An aspartate on a helix of YciE, a ferritin-like metal-binding protein from Haloferacales, marks one side of the site examined here. The rest of this largely helical surface combines tyrosine, isoleucine, valine, methionine and phenylalanine with small polar residues, glycines and further acidic side chains.

The target sequence is: MSDTPVTDLRDAIDRMETAYEFLISFAGQGVGREGVQSSTDQIREFVTDFEEGLEAGYAAAAAVPEVHEDLDTEAYEEFIQRLEPEVEEARNALRLLGEQDRITSQQVDNMNGMSVFQSVVMKFFFLDELTDHLERSADGGSGGAVEDV

The starting design, a minibinder of 75 residues, is: RKARRELFFAAQGYHQQVKALLEEYKEAGETAEARKELEKNIAEVAKKFYKEADVILEKIEEEDEEEAAEEEENQ

Predicted complex (target, then binder):
């Protein structure tokens, strides 16, 4: 349970985006390049980083309504409920990839093209934009006016 | 973040093009000729995307460097 779920969500998305950049770079090594490949240990670390980012990102997104009542709505709850199985499917794909003795550029390219993988990432981008309003629009201007409670 | 979103959209487009090429292969009857054409076209689309991806990754680095420099000046 987190007191700062929006910060935690951003941190998780940053982990996913950083790992994604390396997954894309690794996948490209097999298409137009020779002799330059990251080791399986290096790519496995980024696969793990992405998988852990999905777990942390989901947990943070689910906790947002506990702190920000504006998002404590039926629509948000339904969004999170439908996100959960997609996150777990994407996490299982990353686990299967990370369990291989060798991870190839083609395997990473194929995983990057999975519909569930793309869907989950886009949904986290949506949540990032949705919650960015909370920090940019932070209301500090009316605090003194409400002290007569 | 702007350039990172551009990377995801470019990747999405690339994979959609691959899926469309696979459908053409299936509709052509999955012959040996159609398979050779599929492999050629996928390779071409992949090369184009990964060249584009390198450009976008460079933009990401430039934006990160500019943000770091601005933070340093504001301290």
């Amino acid at each position: 349970m987190s007191d700062t779920p929006v910060t935690d969500l951003r941190d998780a998305i940053d982990r996913m985006e950083t790992a994604y950049e390396f997954l894309i770079s690794f996948a490209g090594q097999g298409v137009g390049r020779e002799g330059v490949q990251s080791s399986t240990d290096q790519i496995r670390e980024f696969v793990t980083d992405f998988e852990e980012g999905l777990e942390a990102g989901y947990a943070a997104a689910a906790a947002v309504p506990e702190v920000h009542e504006d998002l404590d709505t039926e629509a948000y709850e339904e969004f999170i409920q439908r996100l959960e199985p997609e996150v777990e499917e994407a996490r299982n794909a990353l686990r299967l990839l990370g369990e291989q003795d060798r991870i190839t550029s083609q395997q990473v390219d194929n995983m990057n093209g999975m519909s569930v993988f793309q869907s989950v990432v886009m949904k986290f981008f949506f949540l990032d934009e949705l919650t960015d309003h909370l920090e940019r629009s932070a209301d500090g201007g009316s605090g003194g006016a409400v002290e007569d409670v | 973040r702007k350039a990172r979103r551009e990377l995801f959209f470019a990747a999405q487009g690339y994979h959609q093009q691959v899926k469309a090429l696979l459908e053409e292969y299936k509709e052509a009857g999955e012959t040996a000729e159609a398979r050779k054409e599929l492999e050629k076209n996928i390779a071409e689309v992949a090369k184009k995307f990964y060249k584009e991806a390198d450009v976008i990754l460079e933009k990401i680095e430039e934006e990160d460097e500019e943000e770091a420099a601005e933070e340093e000046e504001n301290q």

The binder meets the target mainly through two helices. Each candidate is made from the working design, the best so far, and compared with it. All structures and binding effects described here are computed, and none has been measured.

The binder's His15, on its first helix, rests against target residues Asp109, Asn112 and Gly113. Consider His15→Gln, which is predicted to worsen binding. Glutamine still touches Asn112 and Gly113, and it hydrogen-bonds to Asp109, including its backbone. The fit of the flat ring may be worth more than hydrogen bonds from a flexible amide, which must compete with water.

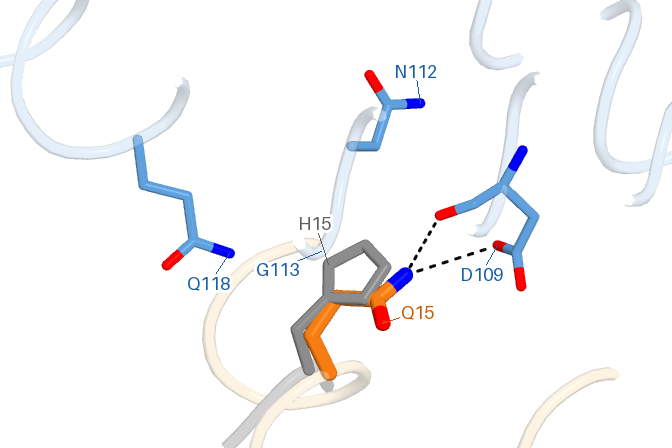
His15→Gln, with the old side chain gray, the new one orange, and target residues Asp109, Asn112, Gly113 and Gln118 blue. Here and below, any dashes link polar atoms that lie close in one sampled model; the text counts only contacts that most of the models share.

The next candidate combines His15→Trp with Tyr50→Asn. Tyr50, on the binder's second helix, covers the target's Ile24, Ala27, Gly28 and Val31 and hydrogen-bonds to Asp109. This variant's predicted affinity decreases. Tryptophan keeps the histidine's partners, whereas asparagine offers only a hydrogen bond to the Gly28 backbone. Losing the tyrosine's broad cover is a plausible cause, although the two replacements cannot be separated.

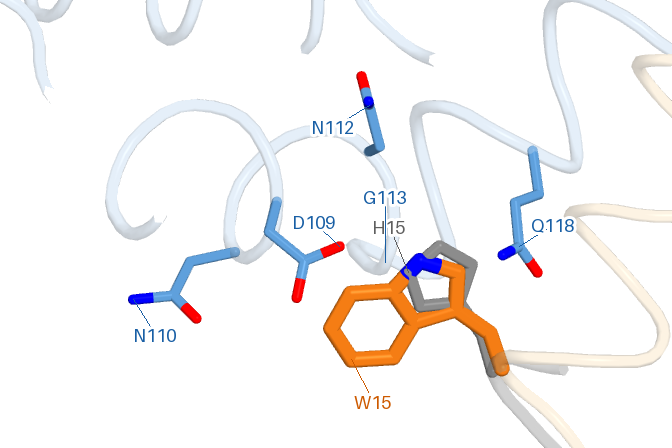
His15→Trp beside target residues Asp109, Asn112 and Gly113.

Phe8→Trp enlarges a first-helix ring that sits among the target's Tyr20, Val121 and Phe125. In the model, this variant performs worse than the working design. The indole retains those neighbours and also reaches Phe117, Gln118 and Met122, so lost contact is no explanation. The larger ring may simply fit this hydrophobic patch less comfortably.

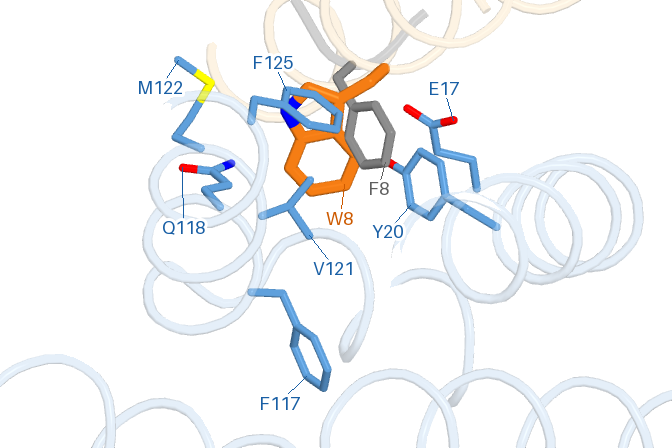
Phe8→Trp among target residues Tyr20, Phe117, Gln118, Val121, Met122 and Phe125.

The binder's Arg5 lies against the target's Phe125 and forms salt bridges with Asp128 and Glu129, while Lys47, on the second helix, only grazes the target's Val31. Consider Arg5→Val with Lys47→Phe, a pair expected to worsen binding greatly. The candidate cannot be placed reliably on the target. Removal of the arginine's salt bridges seems the likelier cause, but the phenylalanine may contribute.

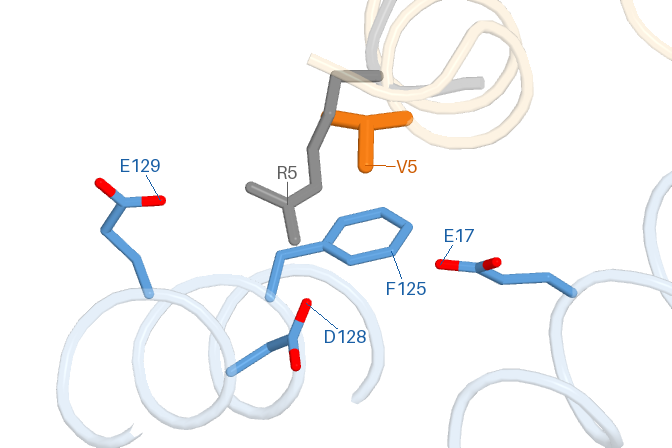
Arg5→Val with target residues Glu17, Phe125, Asp128 and Glu129.

Tyr14→Ser shortens a first-helix residue that both touches and hydrogen-bonds to the target's Asp109. The variant's computed affinity falls, and no dependable bound arrangement emerges. Serine keeps a hydroxyl, but probably holds it too near the backbone to reach the carboxylate.

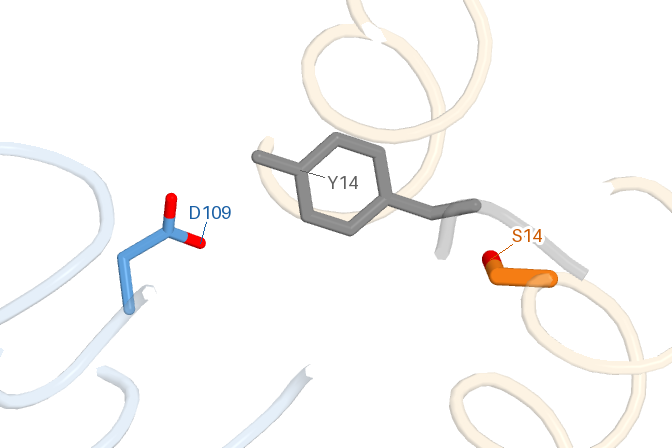
Tyr14→Ser and the target's Asp109.

Ile60→Val trims a second-helix side chain that leans on the target's Glu21. The variant is predicted to perform on par with the working design. Valine hardly reaches the glutamate, which suggests that this contact contributes little. Isoleucine stays.

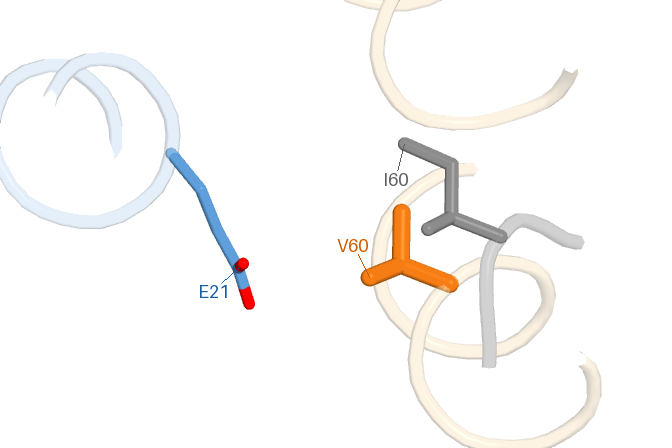
Ile60→Val and the target's Glu21.

On the first helix, Phe9 contacts the target's Met122. Consider Phe9→Val, which tends to leave modelled binding alone. Valine has no lasting contact with the target, so the ring appears dispensable in this setting. The starting sequence remains the working design.

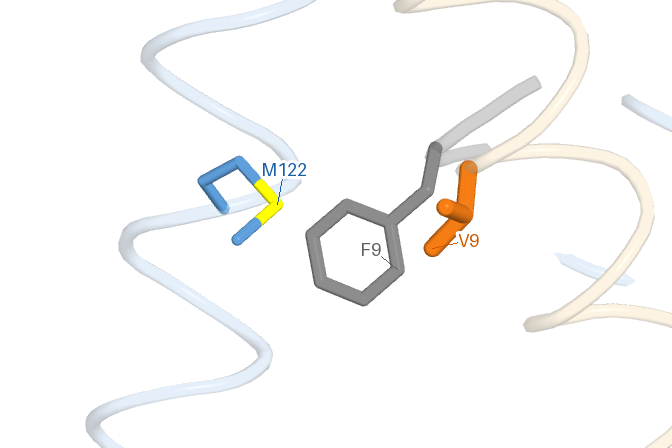
Phe9→Val and the target's Met122.

Arg1→Met and Arg4→Lys together alter the binder's amino-terminal end. Arg1, in a loop, pairs with the target's Asp128, while Arg4, on the first helix, lies along Glu17 and pairs with Glu21. The variant's predicted affinity increases, and both replacements are carried forward. Lysine preserves the contacts at position 4, and methionine finds no stable partner. The contacts do not explain the gain, though they imply that the terminal salt bridge is expendable.

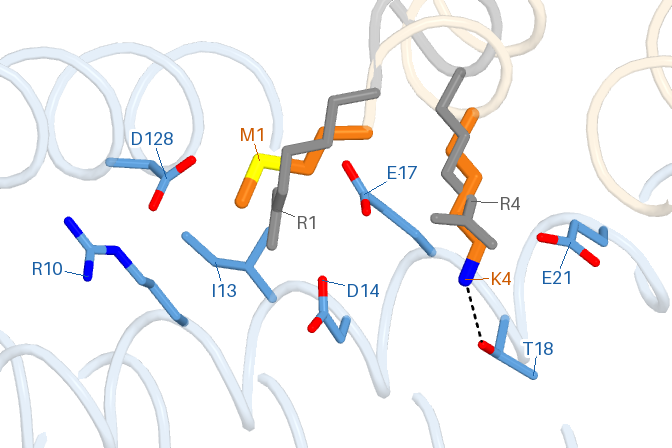
Arg4→Lys and Arg1→Met, with target residues including Glu17, Glu21 and Asp128.

Farther along the first helix come Gln12→Leu and Val18→Lys. The glutamine only brushes the target's Gln118 and Met122, and the valine has no consistent partner. Against the target, this variant is computed to outperform the working design, and it takes over that role. Leu12 settles against Gln118, and Lys18 forms a salt bridge with Asp109. The binder's Ala46 and Asp54 also regain their starting contacts with the target's Val31 and Arg33, respectively. Closer packing, charge pairing or both could account for the improvement.

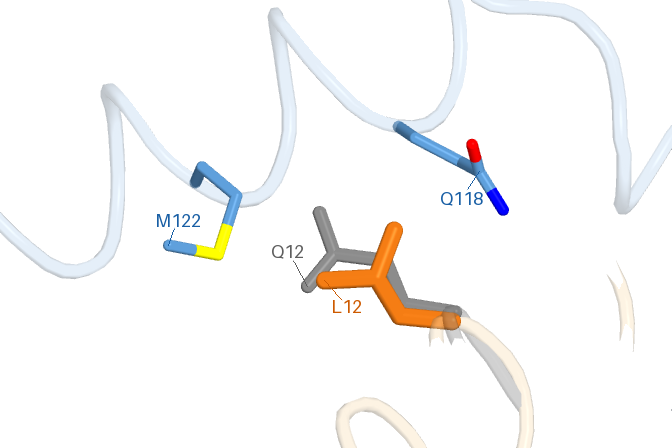
Gln12→Leu beside target residues Gln118 and Met122.

The binder's Met1 has no lasting hold on the target. Consider Met1→Ser, which is expected to leave binding about the same. Serine makes only glancing contact with the target's Glu17, consistent with a terminus that contributes little. Methionine is retained.

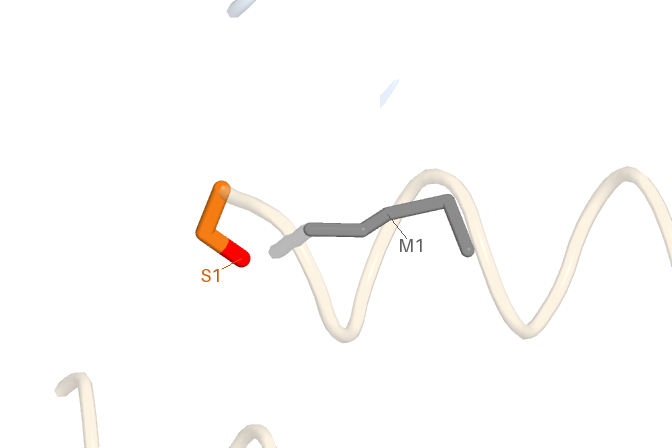
Met1→Ser, with the old binder laid onto the new pose and no target residue near enough to draw.

Ala11→Asp puts a charge at a first-helix position that lightly touches the target's Tyr20, Ile24 and Gln118. The variant's modelled affinity rises, and Asp11 joins the working design. The aspartate lies against Ile24 without forming a salt bridge. Elsewhere, the binder's Lys2 meets Glu17, its Lys4 backbone hydrogen-bonds to Tyr20, and its Leu12 reaches Met122, while some contacts lapse, including that of its Leu7 with Tyr20. A carboxylate is an unlikely partner for isoleucine, so the benefit may come from a small shift in how the helix sits.

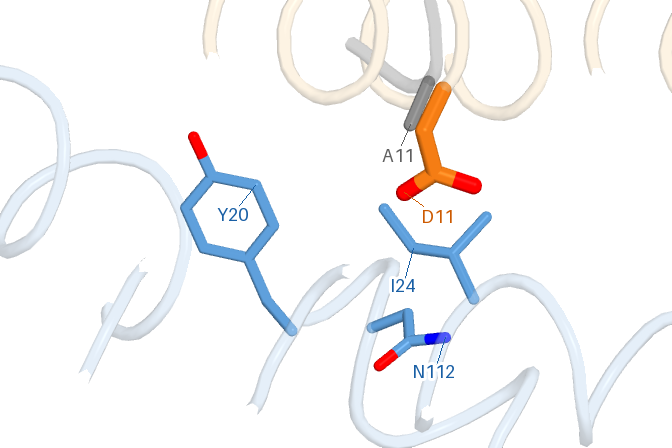
Ala11→Asp with target residues Tyr20, Ile24 and Asn112.

Arg5→Gly and Lys18→Arg change two basic residues of the binder. Arg5 now bridges the target's Glu17 and Asp128 while resting on Phe125, and Lys18 pairs with Asp109. The variant is predicted to perform far worse than the working design. Arg18 keeps its salt bridge and adds a hydrogen bond to the target's Asn110, but Gly5 scarcely touches Phe125, and the binder's Lys2 loses its bridges to Asp14 and Glu17. Suspicion falls on the glycine, which removes charge and can destabilize a helix, though it is not tested alone.

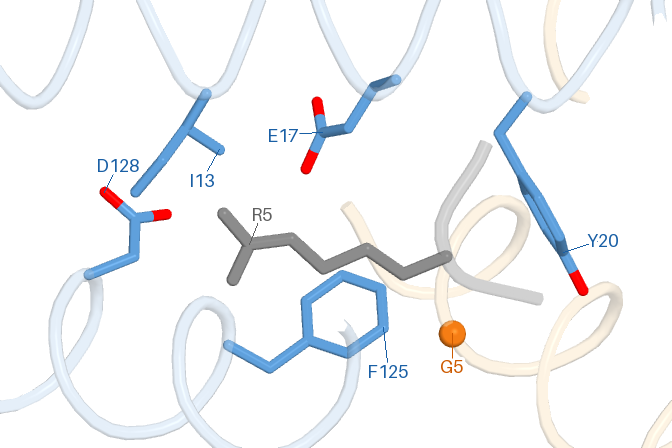
Arg5→Gly with target residues Glu17, Tyr20, Phe125 and Asp128.

The binder's Phe8 is now surrounded by the target's Tyr20, Gln118, Val121, Met122 and Phe125, and its second-helix Phe49 covers Ile24. Consider Phe8→Tyr with Phe49→Val, which sharply worsens predicted binding. Tyrosine keeps most of the ring's neighbours and hydrogen-bonds to the Gln118 backbone, but valine loses Ile24, and the binder's Asp11 comes close to the like-charged Asp109 of the target. Burying a hydroxyl, losing hydrophobic cover and charge repulsion could each play a part.

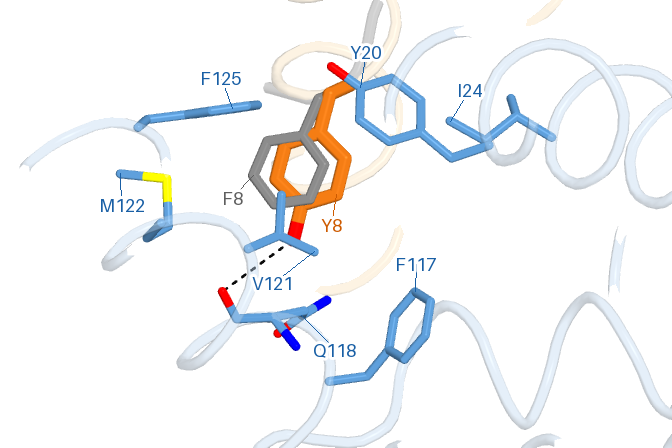
Phe8→Tyr among target residues Tyr20, Gln118, Val121, Met122 and Phe125.

Lys4→Arg and Leu57→Phe involve both binder helices. At this stage Lys4 touches the target's Glu17 and hydrogen-bonds to Thr18 and, through its own backbone, to Tyr20, while Leu57 touches Glu21. The variant's computed affinity increases, and both replacements are kept. Arg4 exchanges the Thr18 bond for a salt bridge with Glu21, Phe57 spans Glu21 and Ser25, and the binder's Asp64 no longer sits close to the negative charge of Glu21. Since the reverse change at position 4 also belongs to a favorable pair, the broader ring may be responsible, but no candidate isolates it.

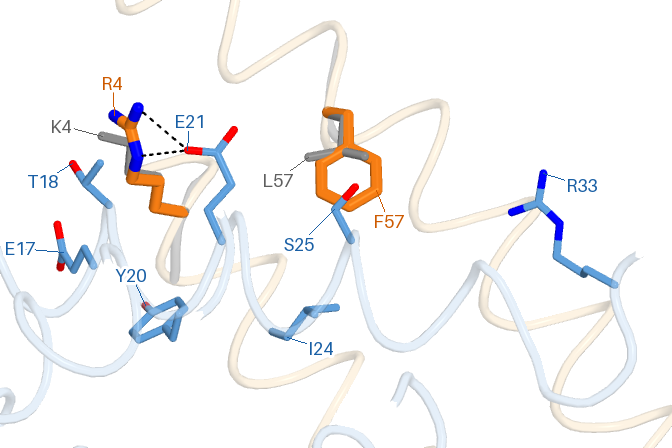
Lys4→Arg and Leu57→Phe with target residues Glu17, Thr18, Tyr20, Glu21 and Ser25.

Leu7→Met and Tyr14→Glu both fall on the first helix, where Leu7 now rests against the target's Glu21 and Ile24 and Tyr14 hydrogen-bonds to Asp109. In the model, this variant fares far worse than the working design, and its position on the target is uncertain. Glutamate would replace a hydrogen-bond donor with a negative charge near Asp109. That reading agrees with the serine result, without clearing the methionine.

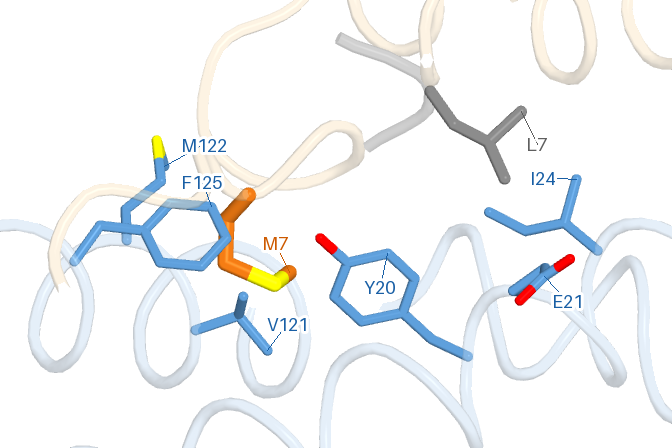
Leu7→Met, with the variant laid onto the earlier design's pose, near target residues Tyr20, Glu21 and Ile24.

The same binder leucine, lying against Glu21 and Ile24, is next replaced alone. Consider Leu7→Lys, which is predicted to weaken binding severely. Lysine keeps contact with Ile24 but forms no salt bridge with Glu21, and the binder's Lys2 loses its acidic partners. The likely cost is a charge left unpaired beside a hydrophobic surface, even with a glutamate nearby.

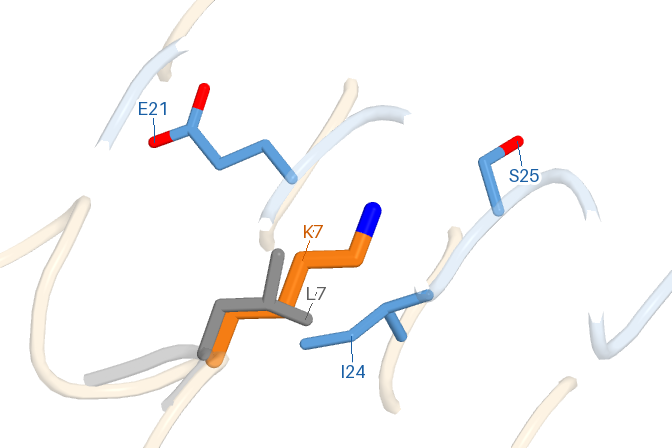
Leu7→Lys with target residues Glu21, Ile24 and Ser25.

Lys2→Gln changes a binder loop residue paired with the target's Asp14 and Glu17, and the accompanying Asp11→Arg reverses the charge beside Ile24. The variant's predicted affinity drops steeply. Gln2 has no stable partner, whereas Arg11 reaches the target's Tyr20, Ile24 and Asn112 and forms a salt bridge with Asp109. Meanwhile, the binder's Arg4, Leu12 and His15 lose contacts with Tyr20, Met122 and Asp109, respectively. The missing loop charge, displacement by the bulky arginine, or both may outweigh the new interactions.

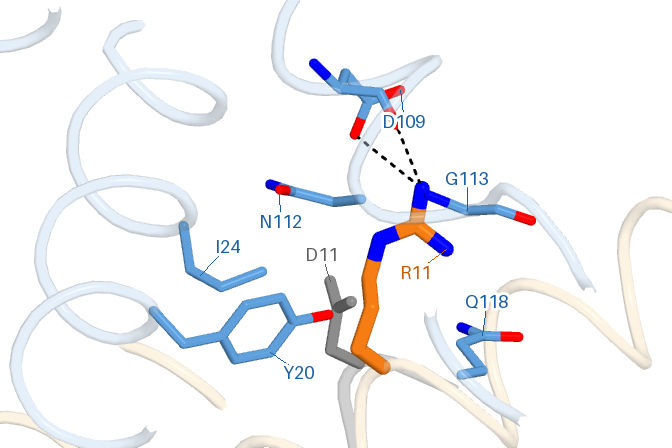
Asp11→Arg among target residues Tyr20, Ile24, Asp109 and Asn112.

The best design of the series is therefore the one produced by Lys4→Arg and Leu57→Phe: MKARRELFFADLGYHQQKKALLEEYKEAGETAEARKELEKNIAEVAKKFYKEADVIFEKIEEEDEEEAAEEEENQ

It differs from the start by Arg1→Met, Ala11→Asp, Gln12→Leu, Val18→Lys and Leu57→Phe, position 4 having returned to arginine. Its predicted binding is far better than that of the starting design, and its interface is modelled with confidence.

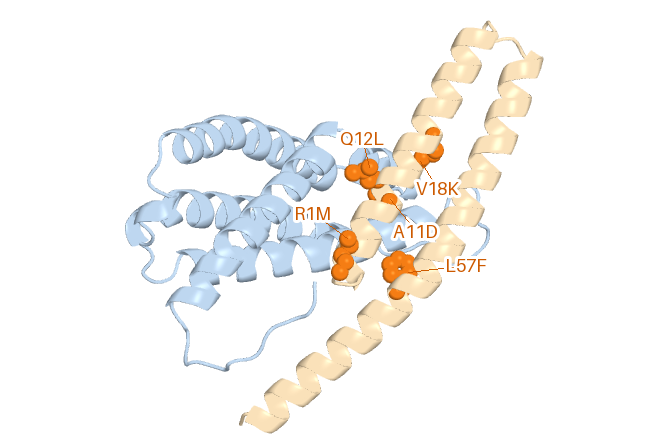
The whole final complex, with the target pale blue, the binder pale orange and side chains that differ from the start shown as orange spheres.

For this target, the predictions favor a hydrophobic centre flanked by partners for its acidic residues. At the centre, the binder presents Phe8 to Tyr20, Val121, Met122 and Phe125, Leu12 to Gln118 and Met122, and Leu7, Phe49 and Tyr50 to Ile24, with Phe57 extending over Glu21 and Ser25. On one flank, its Lys2, Arg4 and Arg5 meet the target's Asp14, Glu17, Glu21 and Asp128. On the other, its Tyr14, His15 and Lys18 offer Asp109 a hydrogen bond, a flat ring and a positive charge. Aspartate is preferred to alanine at binder position 11, while positions 1, 9 and 60 tolerate the smaller residues tried.

The predictions disfavor tryptophan at binder position 8, lysine at 7, serine at 14 and glutamine at 15. On the less direct evidence of paired replacements, they also argue against removing the positive charges at 2 and 5 or the aromatic rings at 49 and 50, and against glutamate at 14 or arginine at 11.